Side-chain substitutions in a nanobody against a multicopper oxidase domain-containing protein

The target was a multicopper oxidase domain-containing protein: MSGQPNRKFDLALTGRRGGNVWTIDGEPYPDANPLSVQPGDHVRVHMVNHSPVVHPMHLHGHFFQVGDAVQDTVLVPQHMGEVTFDFIADNPGDWLFHCHNLYHLDAGMARVITYVQ

The starting nanobody, numbered sequentially along its chain, was: QWQLVESGGGLVQAGGSLRLSCTASGFTFRTALVGWYRQTAGNEREWVAFITADLWIDYADSVKGRFTISRDNAKNTVYLQMNSLKPEDTAVYYCAANSLDKVRGSWGQGTPVTVSS

Predicted structure:
Amino acid sequence: MSGQPNRKFDLALTGRRGGNVWTIDGEPYPDANPLSVQPGDHVRVHMVNHSPVVHPMHLHGHFFQVGDAVQDTVLVPQHMGEVTFDFIADNPGDWLFHCHNLYHLDAGMARVITYVQ
Amino acid sequence: QWQLVESGGGLVQAGGSLRLSCTASGFTFRTALVGWYRQTAGNEREWVAFITADLWIDYADSVKGRFTISRDNAKNTVYLQMNSLKPEDTAVYYCAANSLDKVRGSWGQGTPVTVSS
Repeated sequence: MSGQPNRKFDLALTGRRGGNVWTIDGEPYPDANPLSVQPGDHVRVHMVNHSPVVHPMHLHGHFFQVGDAVQDTVLVPQHMGEVTFDFIADNPGDWLFHCHNLYHLDAGMARVITYVQ
Repeated sequence: QWQLVESGGGLVQAGGSLRLSCTASGFTFRTALVGWYRQTAGNEREWVAFITADLWIDYADSVKGRFTISRDNAKNTVYLQMNSLKPEDTAVYYCAANSLDKVRGSWGQGTPVTVSS
């Protein structure tokens, strides 16, 4: 994938002490707003892990590029670890983006990627 | 804009103690997470300690039991108390901060610590 993205998200992966609430950007699913894309967007997602645990982040409905690899899940290291991935919004629908640790998902670490016109 | 200032470094004999400070200006630490990192010449920066706004604390294995991180939000300062120092703790120590308002934190200038045998 080459060129510049035309859609960017800058997301903090957070948890509350006690480990009972997990969020993307401070709002737990389902209260969290969706991430809006348009068909054909070159989307770049940058994440910073604001927690002391690793998060395997998973995107439904798409594969994404991380460096030279194409995958649908990426580990974001703890303690302000950073990961950036890119994908093309080529599959209209509503798709979950979440931590694949299912406890964190259940505790709120998810957002919907939604296609808008 | 964030400004971070590390202080408290110096020369100390093995077994000694130092307290490092990380002070922010232009923003409050109340909502920020803060990490301490260290770097020796020719090596990548190594994570040392981590504290969140709600006092979720973690340490690298190499410093557990010897280093203590704490925060004083009234002084906009995070401390790293370093006890039982070893020559391998010799490094330039940096703090970095990140908050939900500013997904990416900024590095401080660093404070050098030398532990002689």

All structures and binding outcomes described here were computed predictions, not measurements.

1. Carrying N to S at position 98, the binder was predicted to bind far better than the starting design. In CDR3, N98 had rested against target H50 and M80, which serine only grazed. The smaller residue may have let the loop settle, since the backbone of binder V103 gained a hydrogen bond to target H50. This mutant became the incumbent, the basis for further substitutions.

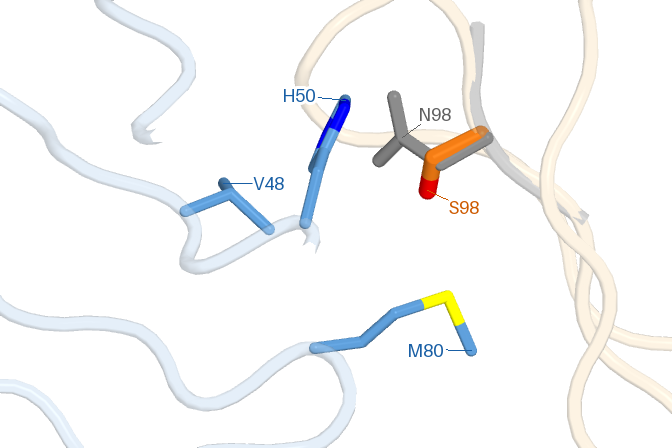
N to S at position 98 beside target V48, H50 and M80, with the old side chain gray, the new one orange and target residues blue. Here and below, any dashes link polar atoms that lie close in one sampled model; some don't hold up in repeat predictions, and the text doesn't count them.

2. Together, L to V at position 55, A to S at position 97 and L to F at position 100 seemed to hurt predicted binding greatly. Phenylalanine kept leucine's contacts with target D25 and G26 and added A12 and T14, while the other two positions stayed peripheral. Binder V103, however, lost its hydrogen bond to target H50, suggesting a displaced loop.

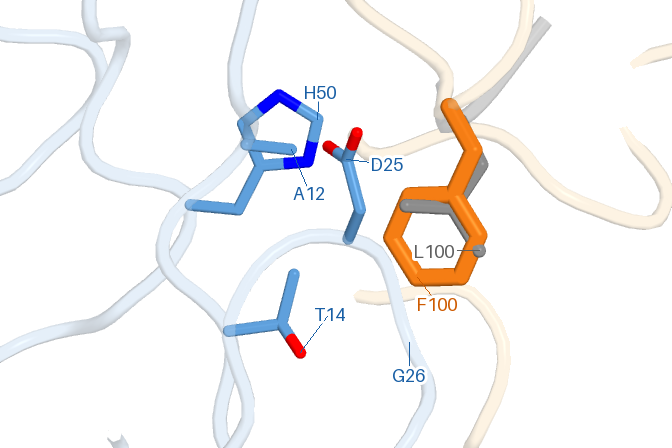
L to F at position 100, with target A12, T14, D25 and G26.

3. With L to F at position 33, L to R at position 100 and R to Y at position 104, the binder was expected to bind much less strongly than the incumbent. F33 still met target H50 and M80, but R100 scarcely reached target D25 despite their opposite charges. Y104 gave up the incumbent's salt bridge to target D10.

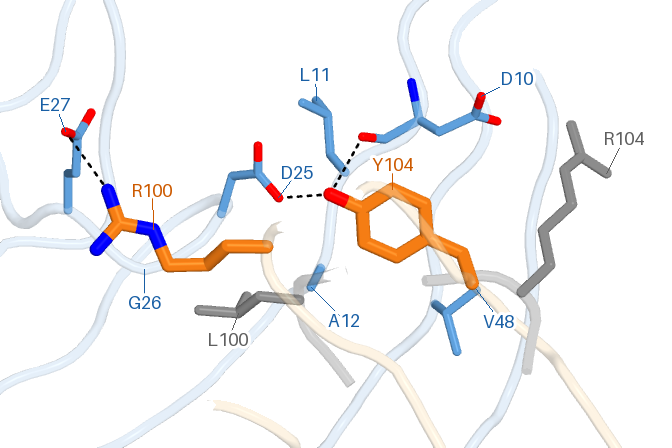
R to Y at position 104 and L to R at position 100, with target D10, D25 and G26.

4. The mutant carrying L to F at position 55, A to R at position 97 and R to Y at position 104 was greatly impaired in modelled binding. The F55 backbone bonded to target R17, and R97 only brushed target M80. Y104 replaced the salt bridge to target D10 with a hydrogen bond, possibly a poor exchange, though its effect was not isolated.

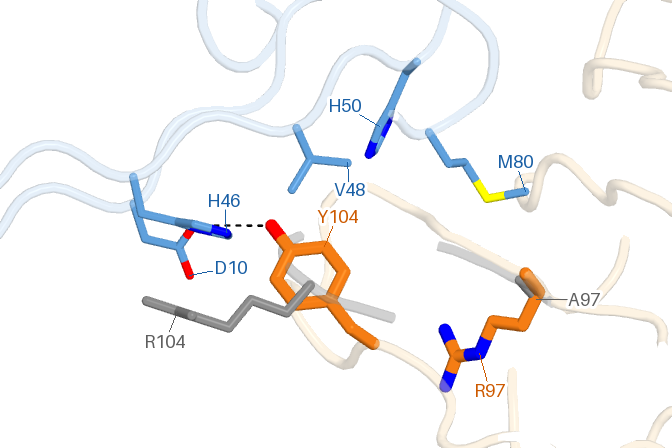
R to Y at position 104 and A to R at position 97, with target D10, H46 and M80.

5. W to T at position 56 appeared to hurt predicted binding severely. This CDR2 tryptophan had spread across target G15, R16, R17, W22 and P52, whereas threonine hardly reached R16. Binder D54 also lost its hydrogen bonds to target R17, so the broad ring probably both covered this patch and steadied the loop.

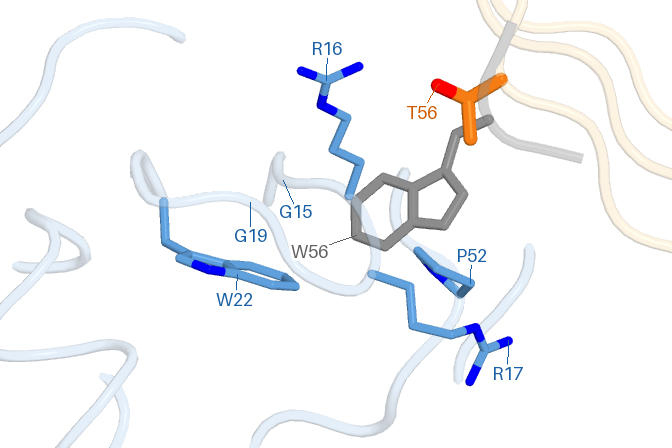
W to T at position 56, with target G15, R16, R17, W22 and P52.

6. Given A to Y at position 97, the binder was expected to bind far less strongly. Alanine had lain at the edge of target M80, and tyrosine found no lasting partner. In CDR2, W56 lost its packing and D54 a hydrogen bond with target R17, suggesting that bulk in CDR3 shifted the whole binder.

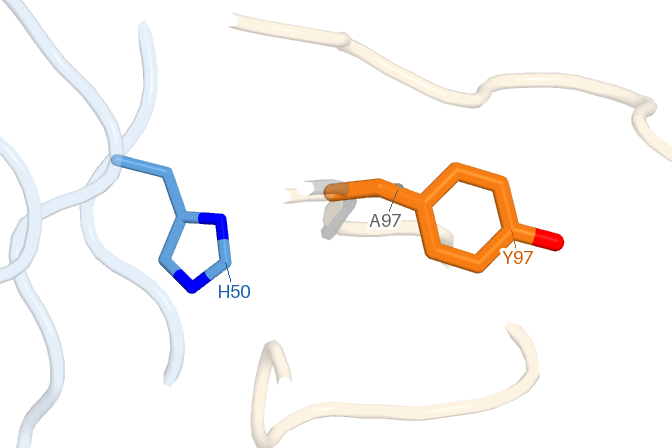
A to Y at position 97 near target H50, with the old binder laid onto the new pose.

7. Carrying R to H at position 104, the binder was impaired in predicted binding relative to the incumbent. Histidine hydrogen-bonded to target D10 and H46, but the salt bridge to D10 was gone. A short, mostly neutral ring apparently suited this carboxylate less well than a long, positive side chain.

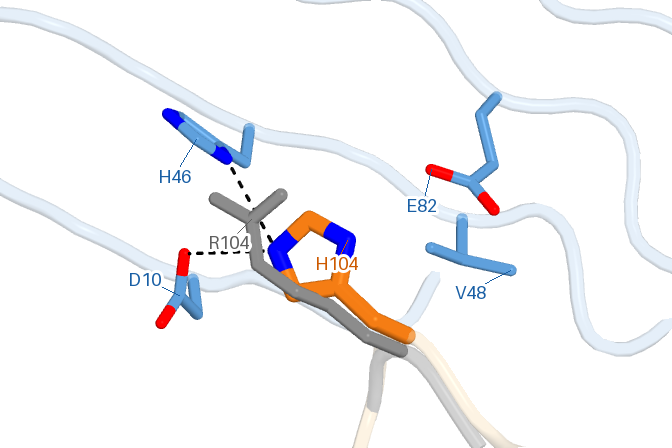
R to H at position 104, with target D10, H46 and E82.

8. L to D at position 55 seemed to hurt computed binding. Leucine had only skirted target R17, and aspartate bonded to it through the binder backbone without forming a salt bridge. Binder D54 and V103 lost backbone hydrogen bonds to target R17 and H50 respectively, which may have outweighed the gain.

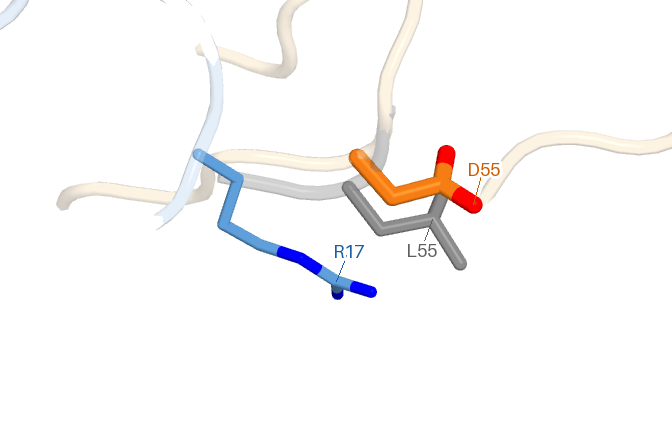
L to D at position 55, with target R17.

9. With T to N at position 52, D to E at position 54 and G to L at position 105, the binder was predicted to bind more strongly. N52 hydrogen-bonded to the backbone of target H50, which threonine had barely reached. E54 added packing against target R16, and L105 met target E82 where glycine had offered no stable contact. Any of these could have helped, and all passed into the new incumbent.

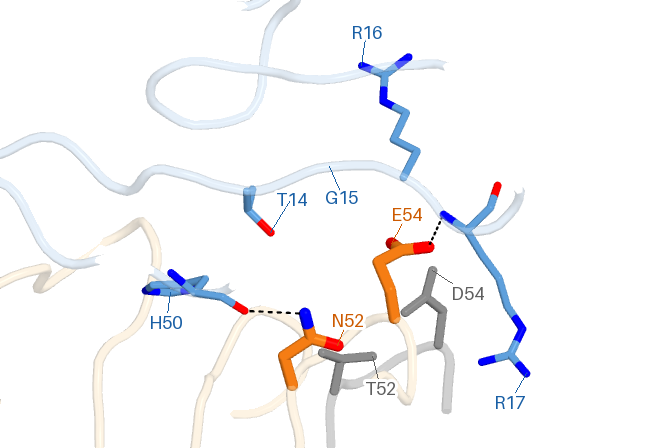
D to E at position 54 and T to N at position 52, with target R16, R17 and H50.

10. Bearing F to H at position 50, N to S at position 52 and A to M at position 96, the mutant fell far below the incumbent in predicted binding. Histidine kept target H79 and M80 but lost phenylalanine's contacts with target H50, S51 and P52, and serine lost asparagine's hydrogen bond. Closer packing of binder M96 against target M80 evidently did not compensate.

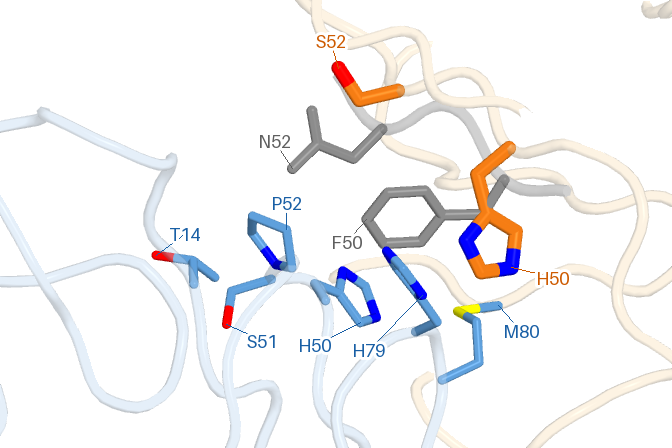
F to H at position 50 and N to S at position 52, with target H50, S51, P52 and H79.

11. L to K at position 105 appeared to weaken modelled binding. Lysine added a salt bridge to target E82 and a hydrogen bond to the backbone of target M80, but binder Y37 and F50 lost their packing on that methionine. The polar gains may not have repaid the lost packing and the cost of desolvating a charge.

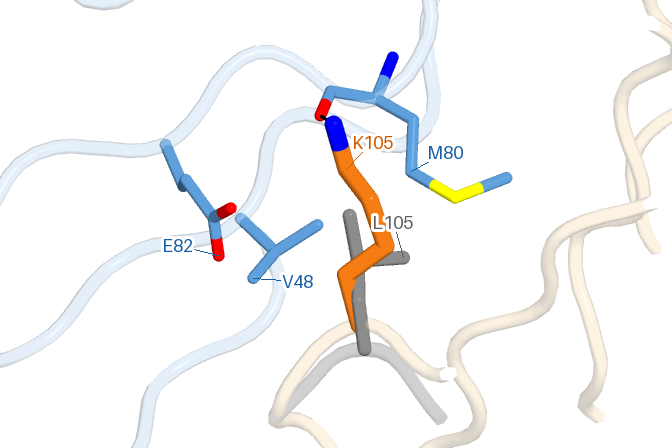
L to K at position 105, with target V48, M80 and E82.

12. After V to L at position 103, the binder was expected to bind much less strongly. Leucine retained valine's contacts with target D10, L11, A12 and V48 and added H50, while binder F50 and E54 lost contacts elsewhere. Compact valine probably fitted against these strands, where a longer side chain disturbed the fit.

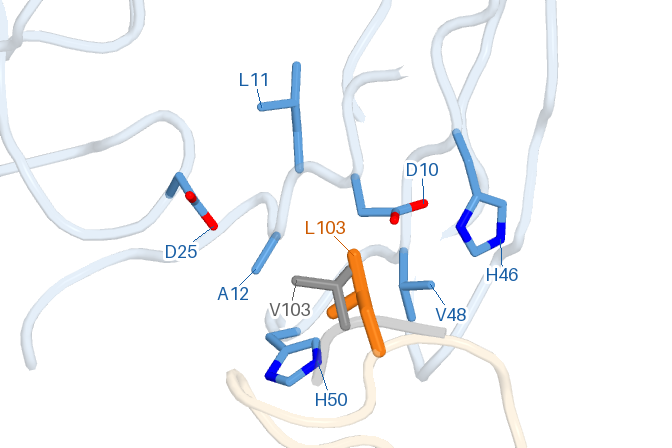
V to L at position 103, with target D10, L11, A12, V48 and H50.

13. Carrying L to A at position 33, the binder was improved in predicted binding and became the incumbent. This CDR1 alanine still lay against target H50 and M80. Binder Y37 and N52 gained hydrogen bonds to the target backbone at H79 and G15 respectively, as though trimming the side chain allowed a closer approach.

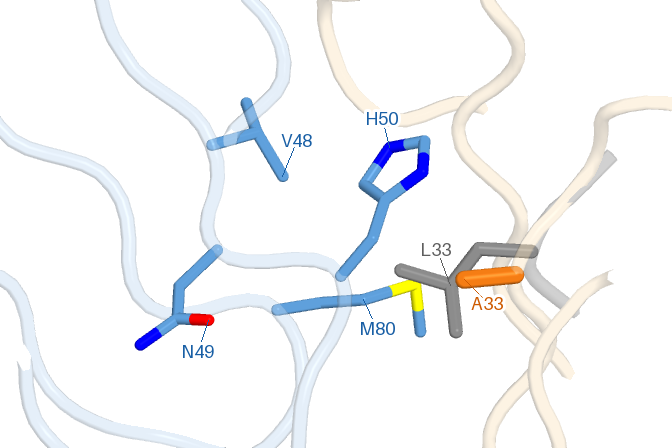
L to A at position 33, with target H50 and M80.

14. A to N at position 97, V to Y at position 103 and L to N at position 105 jointly seemed to hurt predicted binding. N97 stayed peripheral, while Y103 gained hydrogen bonds to target D25 and H46, and N105 to target M80 and E82. Against this, position 105 left target V48 and the backbone of binder S98 lost its bond to target H50, perhaps the costlier changes.

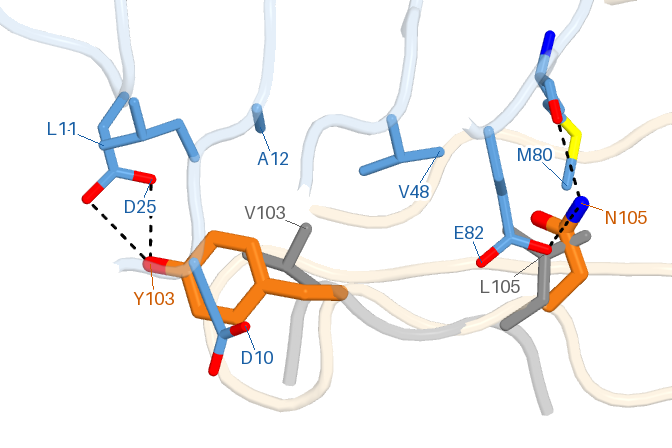
V to Y at position 103 and L to N at position 105, with target D25, V48, M80 and E82.

15. With A to G at position 33, F to V at position 50 and E to R at position 54, the binder was predicted to bind far less strongly. Glycine kept only slight contact with target H50 and M80, and valine lost target H50 and S51. Arginine placed a positive charge beside target R16, so repulsion and lost packing may both have contributed.

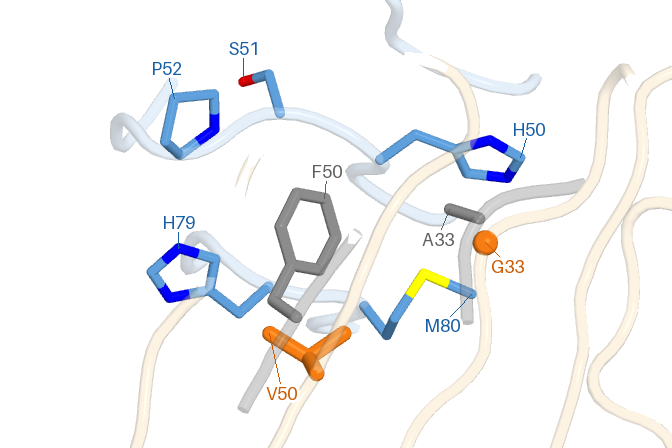
F to V at position 50 and A to G at position 33, with target H50, S51, H79 and M80.

16. The mutant carrying N to W at position 52, A to Y at position 96 and S to N at position 98 was severely impaired in computed binding. It could not be placed reliably on the target, leaving its contacts unknown. Binder N52 and S98 had both hydrogen-bonded to target H50, and larger residues may have crowded that region.

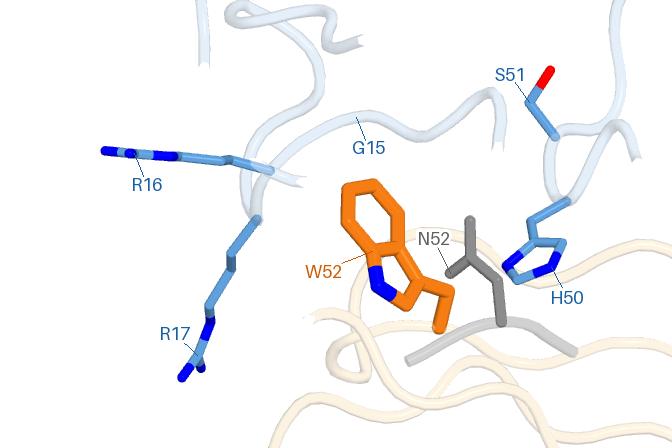
N to W at position 52, with target G15, R16 and H50.

17. L to Y at position 105 seemed to matter little for predicted binding, and the incumbent kept leucine. Tyrosine covered the same target residues, V48, M80 and E82, and added a hydrogen bond to the M80 backbone. Nonpolar surface, which both side chains supply, appeared more important here than polar bonding.

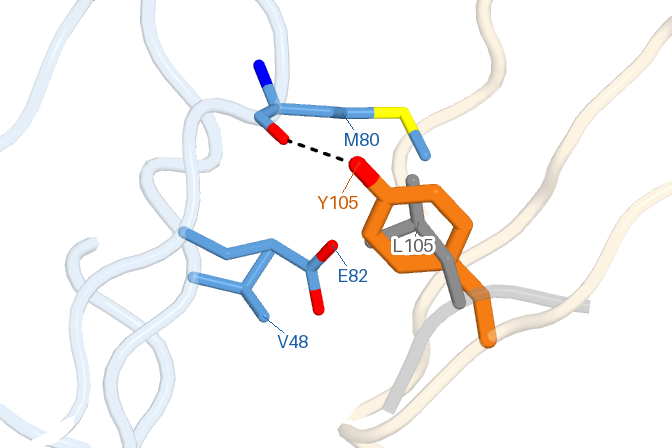
L to Y at position 105, with target V48, M80 and E82.

18. Given A to F at position 33, N to H at position 52 and R to H at position 104, the binder was expected to bind much less strongly. F33 reached no new target residues, and H52 lost asparagine's bonds to the backbone of target G15 and H50. H104, already unfavorable alone, again lacked the salt bridge to target D10.

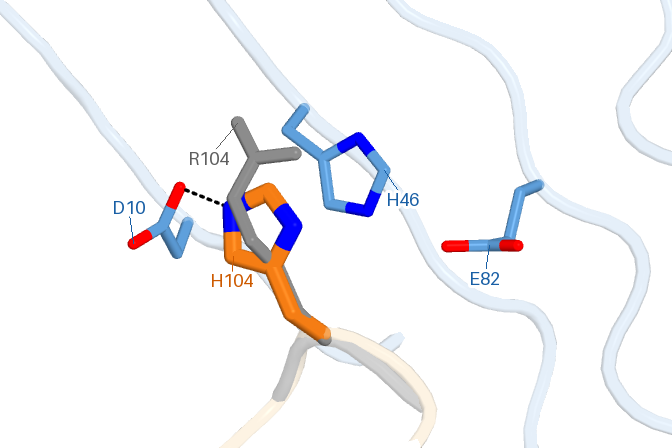
R to H at position 104, with target D10, H46 and E82.

19. Carrying S to R at position 98, S to F at position 99 and L to V at position 100, the binder was greatly impaired in predicted binding. No dependable arrangement of the complex emerged to explain this. Both serines had lain by target H50, where large side chains plausibly lacked room, and L100 had rested on target D25.

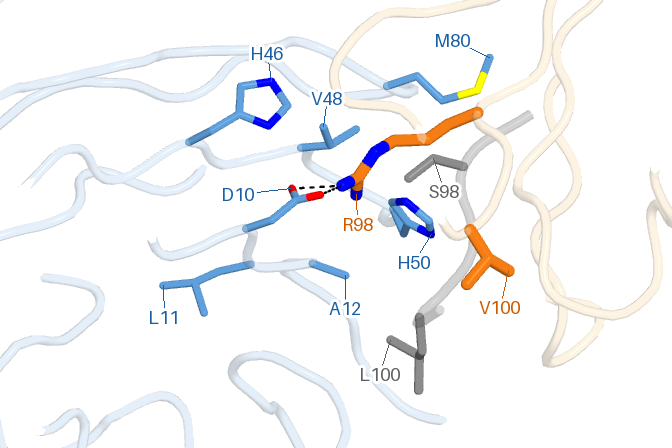
S to R at position 98 and L to V at position 100, with target A12, V48, H50 and M80.

The best design overall was mutant 13: QWQLVESGGGLVQAGGSLRLSCTASGFTFRTAAVGWYRQTAGNEREWVAFINAELWIDYADSVKGRFTISRDNAKNTVYLQMNSLKPEDTAVYYCAASSLDKVRLSWGQGTPVTVSS

It differed from the start by carrying A33, N52, E54, S98 and L105, and was predicted to bind far better, with a confidently modelled interface.

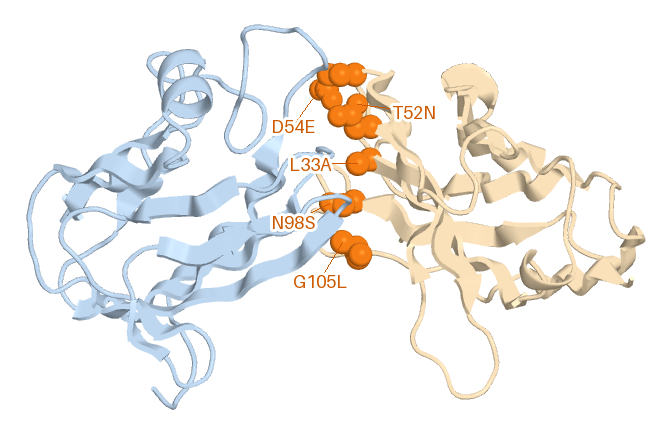
The final complex, with the target pale blue, the binder pale orange and side chains that differ from the start as orange spheres.

The predictions favored small binder residues, A33 and S98, against target H50 and M80. They also favored a broad aromatic W56 over target G15 to R17, W22 and P52, a compact V103 against target D10 to A12, and a positive R104 beside target D10. Position 105 accepted leucine or tyrosine over target V48, M80 and E82. Support for an aromatic F50, a hydrogen-bonding N52, an acidic E54 and an aliphatic L100 in the binder came only from combined substitutions. Binder Y37, W47 and D58 contacted target H79 but were never varied.

The predictions disfavored extra bulk at binder positions 97, 98 and 103, aspartate at 55, lysine at 105 and, less certainly, a positive charge facing target R16. Added hydrogen bonds or salt bridges often failed to improve predicted binding when contacts elsewhere were lost.